# Side-chain swaps in a minibinder for a WXG100 protein

The site on this WXG100 family type VII secretion target posed a problem of fit: a long helical surface of aliphatic and aromatic side chains, interspersed with charges, had to be covered by a 93-residue minibinder. All structures here were predicted, and the binding outcomes were computed from them rather than measured.

Target: MDRGADLTRLRDLSKLFGRKANDLQALIKALESATSESSSYWKGPKADRFRDDWREVKPTFDKWVDTLNDASKSANTSADNIERAT

Starting binder: QLFISKKEMLRPMKKPLNMIGAVDGTDSPYYKEFREVVRKFKNMPDDDDEDDEDDEDEDEDEDVEIDDEEANAALDNIIKALSAIVVKLRASQ

Predicted structure:
């Protein structure tokens, strides 16, 4: 009968995932800006490869944000279901 | 209970590791910490998309789920390492 502790844990986890999603989204934006600006001062094959790698991987990071938001919602839904079963 | 898919976290890790190495160097503590995160996820059974060595997982039942606390710690390391890239790029300007 630890439903109070389970609910608190699920609600806290939901908030944590939401905050991480927001932090990651802000980081993706900062990476995009900094990577784009690097073309003005960082040249050569390594720099070109870095910028190509970012372009290629950015959609994956966008999916990580979605995954974290979905995890946040799922944790809340689980808590809602337990709360309603009371 | 687990709300983060290990497959979605593991599959995209190689390019971010290479990006950290390109900007901060492979001797960087951020690179080393991120590489250990990649190794940890690779050592967890996933599917046997690697058709050879992963079969010795023995009796791990299916996929050993990474718990949410471990997933959050891995995310913190990833965010820290990528933030270091941003700092380095802006400082190089």
């Amino acid at each position: 009968m630890d439903r109070g502790a389970d609910l608190t844990r699920l609600r806290d986890l939901s908030k944590l995932f939401g905050r991480k999603a927001n932090d990651l989204q802000a980081l993706i934006k900062a990476l995009e800006s900094a990577t784009s600006e690097s073309s003005s001062y960082w040249k050569g094959p390594k720099a070109d490869r870095f910028r190509d790698d970012w372009r290629e991987v950015k959609p994956t990071f966008d999916k990580w944000v979605d995954t974290l938001n979905d995890a946040s919602k799922s944790a809340n839904t689980s808590a809602d279901n337990i709360e309603r079963a009371t | 209970q687990l709300f983060i898919s290990k497959k979605e976290m593991l599959r995209p890790m190689k390019k971010p590791l290479n990006m950290i190495g390109a900007v901060d160097g492979t001797d960087s503590p951020y690179y080393k910490e991120f590489r250990e995160v990649v190794r940890k996820f690779k050592n967890m059974p996933d599917d046997d998309d690697e058709d050879d060595e992963d079969d010795e997982d023995e009796d791990e039942d299916e996929d050993v789920e990474i718990d949410d606390e471990e997933a959050n710690a891995a995310l913190d390391n990833i965010i820290k390492a990528l933030s270091a890239i941003v700092v380095k790029l802006r400082a190089s300007q």

The binder lay against the site mainly through its first and third helices. Each mutant was made from, and compared with, the working design, meaning the best sequence up to that point.

## I85D+L89N

In the binder's third helix, Ile85 touched target Leu31 and Phe50. Binder Leu89 met target Ala34, Trp42 and Phe50, with a backbone hydrogen bond to Tyr41. I'd call I85D+L89N a heavy loser for predicted binding. No reliable complex emerged, probably because these polar groups would shed water without finding good partners on a greasy patch.

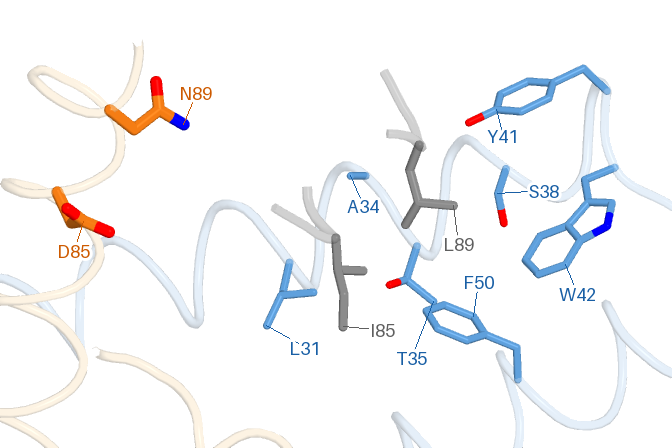
I85D and L89N laid onto the earlier pose near target Leu31, Trp42 and Phe50, with old side chains gray, new ones orange and target residues blue. Here and below, any dashes link polar atoms that lie close in one sampled model; some don't hold up in repeat predictions, and the text doesn't count them.

## L75I+L82A

Earlier in that helix, binder Leu75 rested on target Lys20 and Leu68, and binder Leu82 on target Leu27, Leu31 and Phe61. Modelled with the target, this mutant was seemingly a weaker binder. Its placement was uncertain. Alanine may have left a cavity, though isoleucine's different branching could also have mattered.

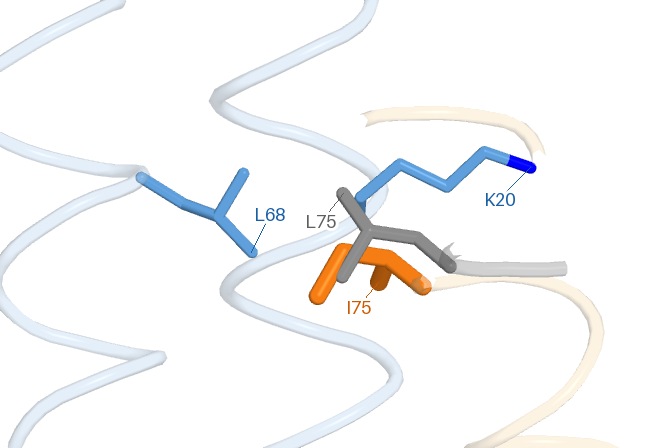
L75I beside target Lys20 and Leu68.

## F3K+M19I

Binder Phe3, in a loop, reached a target patch including Leu10, Leu13 and Phe17. Met19, in the binder's first helix, lay against target Phe50, Asp53 and Trp54. With F3K+M19I, the predicted association deteriorated sharply, leaving no dependable pose. Losing an aromatic ring, losing methionine's flexible reach, or both could have been responsible.

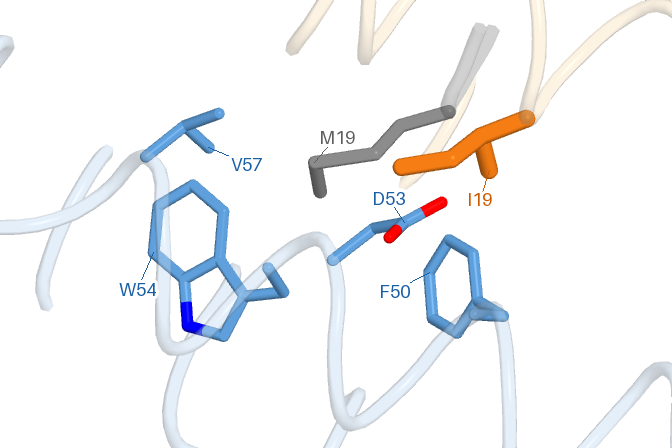
M19I with target Phe50, Asp53, Trp54 and Val57.

## L75R+R90Q

Binder Leu75 contacted target Lys20 and Leu68, while Arg90, late in the same helix, only grazed the target around Ala34 and Tyr41. Computed binding suffered badly, and the binder found no convincing position. Arginine at 75 plausibly brought unwelcome positive charge near target Lys20.

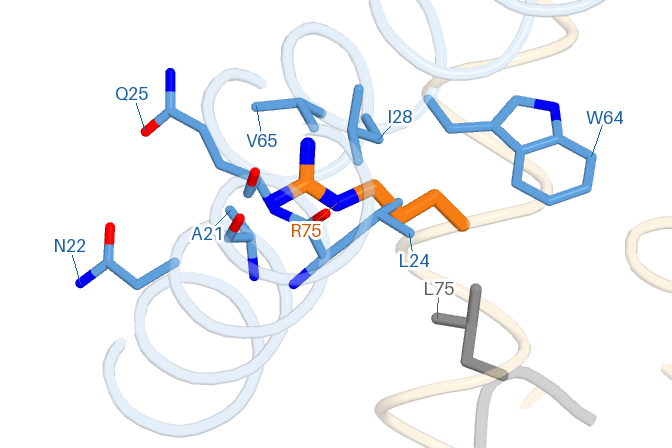
L75R overlaid on the earlier pose, near target Leu24, Ile28 and Trp64.

## M19V+L89E

Binder Met19 and Leu89 both touched target Phe50, from different helices. The mutant complex was predicted to be far looser than the working design's. Its contacts could not be trusted, but I suspected that valine was too short and that glutamate was costly to bury among aromatic rings.

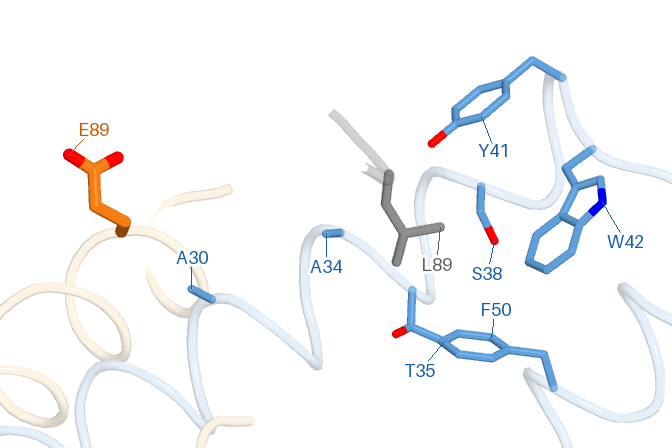
L89E superimposed on the earlier pose, with target Ala34, Trp42 and Phe50.

## M19V+I78F

Binder Met19 sat against target Phe50, Asp53 and Trp54, and third-helix Ile78 against target Trp64. I'd call this pair a loser for modelled binding, by a wide margin. No settled arrangement appeared. Valine may again have fallen short, although phenylalanine's bulk was an equally possible cause.

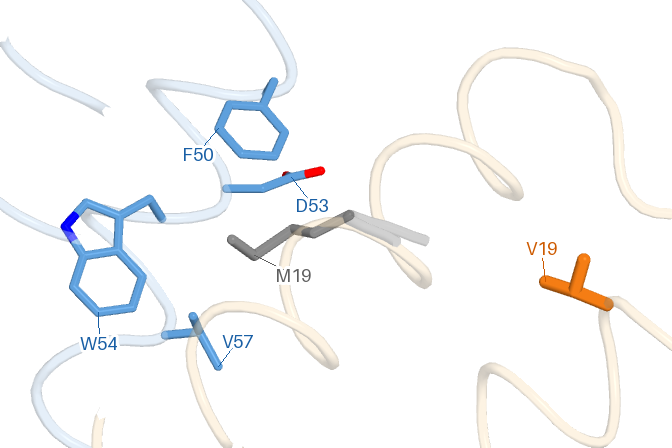
M19V placed on the earlier pose beside target Phe50, Asp53 and Trp54.

## L75K+I85T

Binder Leu75 leaned on target Lys20 and Leu68, and binder Ile85 on target Leu31 and Phe50. In the model, the mutant seemed a much weaker binder, with no well-defined pose. Both swaps put polar groups into packed positions, which probably reduced the benefit of burying the third helix.

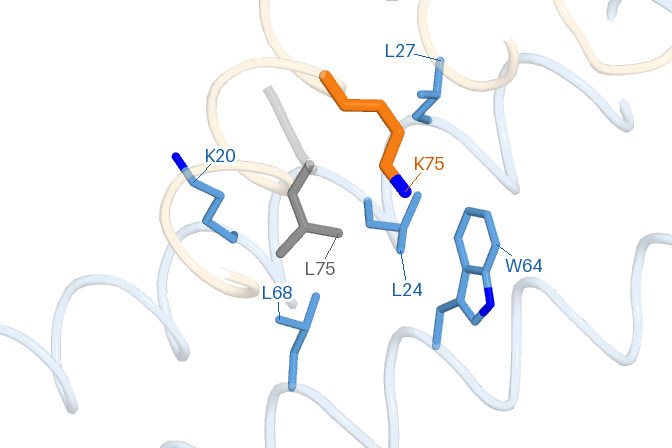
L75K laid onto the earlier pose among target Lys20, Leu24, Trp64 and Leu68.

## E8T+I79T

Glu8 in the binder's first helix brushed target Trp64, and Ile79 in its third touched target Leu27. With E8T+I79T, the predicted association seemed to hold, and the working design stayed unchanged. Thr8 skimmed target Thr60, and Thr79 still met Leu27, perhaps through its methyl group. Binder Leu2 and Ala22 picked up target Phe17 and Lys46, respectively.

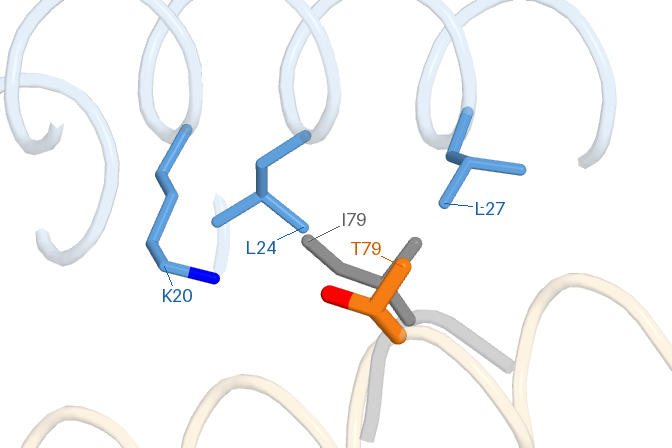
I79T near target Lys20, Leu24 and Leu27.

## V86I+S92L

Toward the end of the third helix, binder Val86 touched target Ala30 and Leu31, and binder Ser92 touched target Tyr41. Predicted binding improved greatly, and both swaps entered the working design.

Ile86 kept the same partners, while Leu92 reached target Trp42 as well as Tyr41. Elsewhere, binder Ile78 gained target Phe61 and binder Leu89 gained Ser38, while binder Met13 left target Trp64. Extra nonpolar surface probably covered this end of the site better, though neither swap was tested alone.

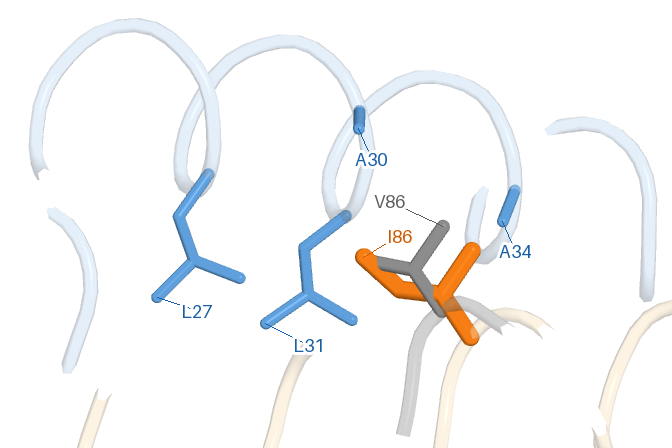
V86I with target Leu27, Ala30, Leu31 and Ala34.

## P16L+Y30F

Binder Pro16, within the first helix, contacted target Val57 and Phe61; Tyr30, in the second, had no lasting target contact. The modelled complex was likely much tighter than the working design's, so both swaps were carried forward.

Leu16 rested on target Phe61, which gained binder Pro12 and lost binder Leu82. Phe30 stayed off the interface. Leucine may have suited the aromatic surface and steadied the helix by restoring the backbone NH that proline lacks, but an effect of Phe30 on the fold could not be excluded.

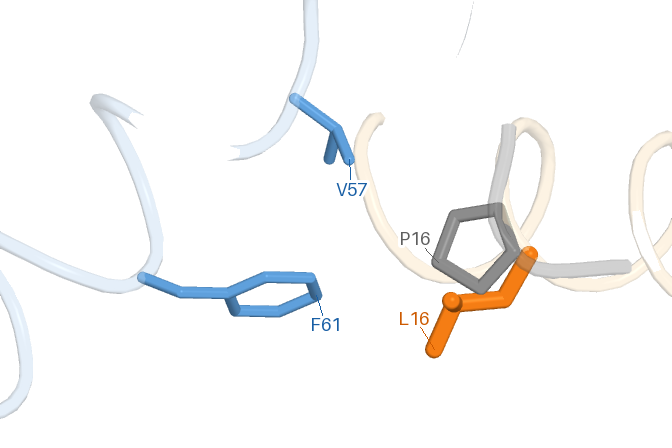
P16L beside target Val57 and Phe61.

## M19F+R90L

Binder Met19 lay on target Phe50, Asp53 and Trp54, and binder Arg90 now rested on target Ala34. I'd call M19F+R90L a loser for predicted binding. Both new residues kept those partners, and Phe19 added target Val57. However, binder Ala22 lost target Phe50 and binder Ile85 lost target Leu31, suggesting that the rigid ring might have disturbed neighbouring packing.

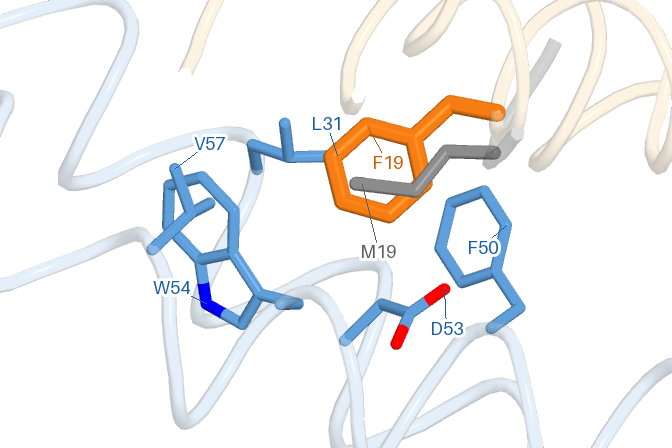
M19F among target Phe50, Asp53, Trp54 and Val57.

## M44E+K80A

Neither binder Met44, in a loop, nor Lys80, in the third helix, touched the target consistently. The modelled mutant was seemingly no different as a binder and was not kept. The new residues also stayed clear of the target, which probably explained the indifference.

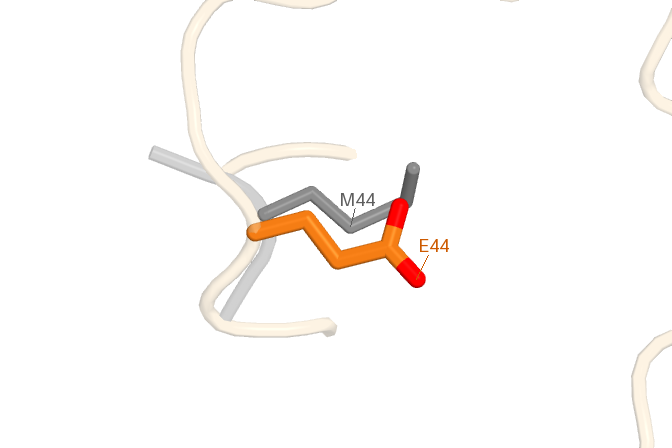
M44E, with no target residue close enough to draw.

## I85W+I86W

Binder Ile85 met target Leu31 and Phe50, and its neighbour Ile86 met target Ala30 and Leu31. With both tryptophans, the computed association deteriorated severely. Trp86 retained its partners, but Trp85 kept only Phe50, and binder Leu16, Ala22 and Leu89 lost target Phe61, Phe50 and Ser38, respectively. The adjacent indoles may have wedged the helices out of position.

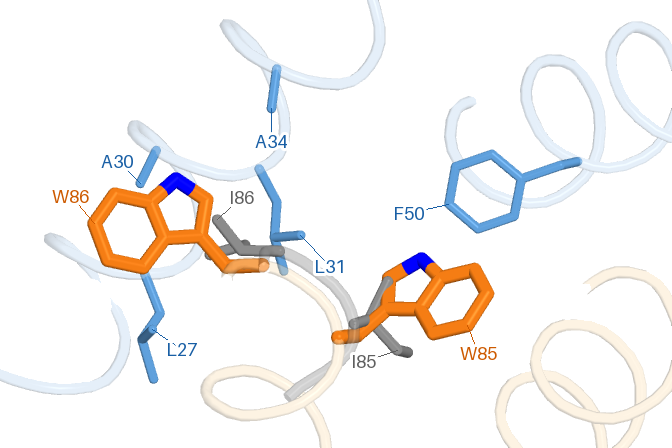
I85W and I86W against target Ala30, Leu31 and Phe50.

## V23A+I79L

Val23, in the binder's first helix, touched target Trp42 and Phe50, while binder Ile79 touched target Leu27. Predicted binding was essentially unaffected, and the working design stood. Ala23 kept only Phe50, whereas Leu79 added target Leu24. Either both positions were forgiving or a loss and a gain cancelled.

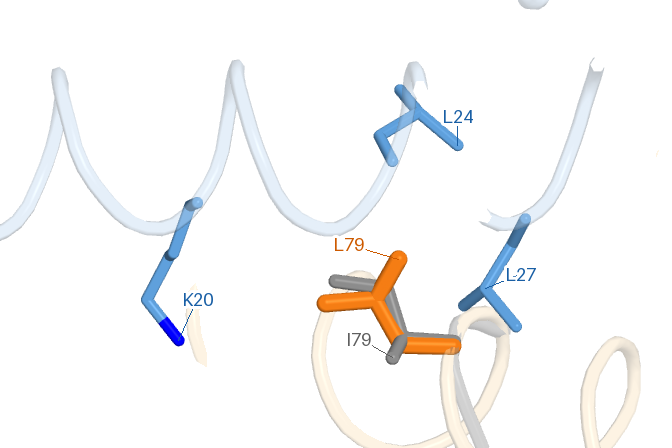
I79L alongside target Lys20, Leu24 and Leu27.

## L16R+R90W

Binder Leu16 sat on target Phe61, and binder Arg90 on target Ala34. This complex was expected to be far looser than the working design's, and its geometry was unresolved. Forcing a charge against Phe61 seemed the likelier cause, although a bulky tryptophan at 90 may have contributed.

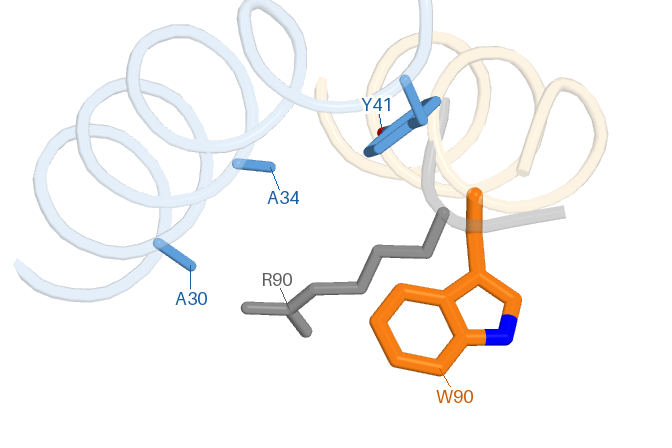
R90W near target Ala30, Ala34 and Tyr41.

## L2M+L82W

Leu2, in the binder's opening loop, contacted target Phe17 and Thr67; binder Leu82 contacted target Leu27. I'd call L2M+L82W a big loser for computed binding. Met2 made no persistent contact, while Trp82 spread over target Leu24, Leu27, Ile28, Leu31, Trp54 and Phe61. Binder Ile85 lost target Leu31. Tryptophan's broad reach may have reflected crowding, though the contacts alone did not explain so large a drop.

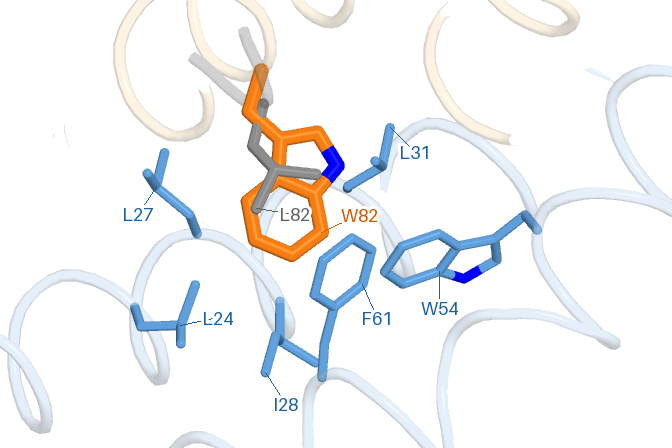
L82W surrounded by target Leu27, Leu31, Trp54 and Phe61.

## V23M+L89I

Binder Val23 and Leu89 shared target Trp42 and Phe50, and Leu89 also met target Ala34 and Ser38. Modelled in complex, the mutant seemed to bind about as well, and it was not adopted. Both replacements preserved these contacts, along with the backbone hydrogen bond from position 89 to target Tyr41. Staying nonpolar and moderately sized was apparently enough.

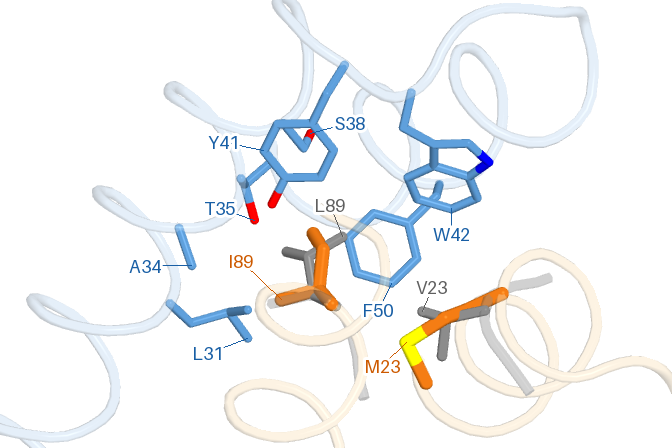
V23M and L89I with target Ala34, Tyr41, Trp42 and Phe50.

## P12A+L82K

Pro12, in the binder's first helix, nestled against target Thr60, Phe61 and Trp64, and binder Leu82 against target Leu27. With P12A+L82K, the predicted association fell off steeply, and no credible pose remained. Lysine probably put a charge into the nonpolar seam, while alanine may have covered the aromatic rings less well than proline.

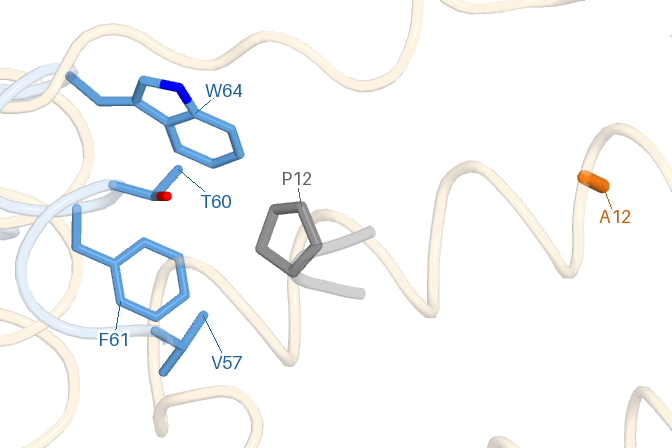
P12A set onto the earlier pose beside target Thr60, Phe61 and Trp64.

## The final design

The best design carried P16L+Y30F+V86I+S92L. It was predicted to bind far better than the start, with a confidently modelled interface.

Final binder: QLFISKKEMLRPMKKLLNMIGAVDGTDSPFYKEFREVVRKFKNMPDDDDEDDEDDEDEDEDEDVEIDDEEANAALDNIIKALSAIIVKLRALQ

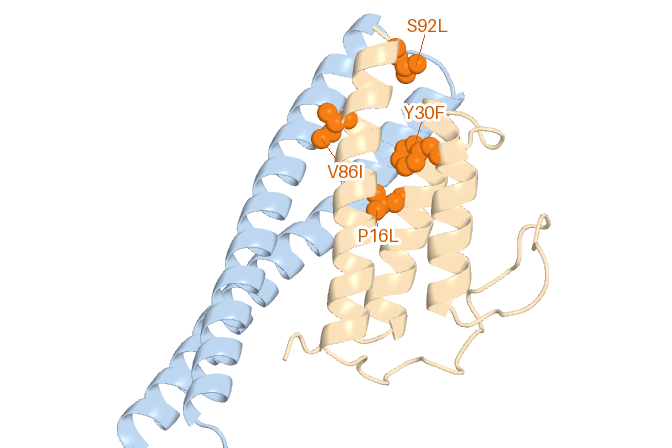
The whole final complex, with the target pale blue, the binder pale orange and the P16L, Y30F, V86I and S92L side chains as orange spheres.

## What this target wanted

The predictions favored a continuous nonpolar face of medium-sized side chains. Because every mutant paired two swaps, preferences at single positions remained inferences.

On the binder's first helix, the favored set was Pro12 and Leu16 against target Phe61, with flexible Met19 against target Phe50 and Trp54. Every mutant that replaced Met19 with a branched or aromatic residue fared worse. On the third helix, aliphatic Leu75, Ile78, Leu82, Ile85, Ile86, Leu89 and Leu92 followed the target from Trp64 past Leu27 and Leu31 to Tyr41 and Trp42. Modelled salt bridges, never tested by a swap, joined binder Lys15 to target Asp53 and Glu56, and binder Asp76 to target Lys20.

Binder positions 8, 23, 44, 79 and 80 tolerated the swaps tried, and 89 accepted isoleucine. The predictions argued against charged or polar residues at 16, 75, 82, 85 and 89, against shrinking Leu82, and against tryptophan at 82 or at 85 and 86 together, even where a larger side chain touched more of the target.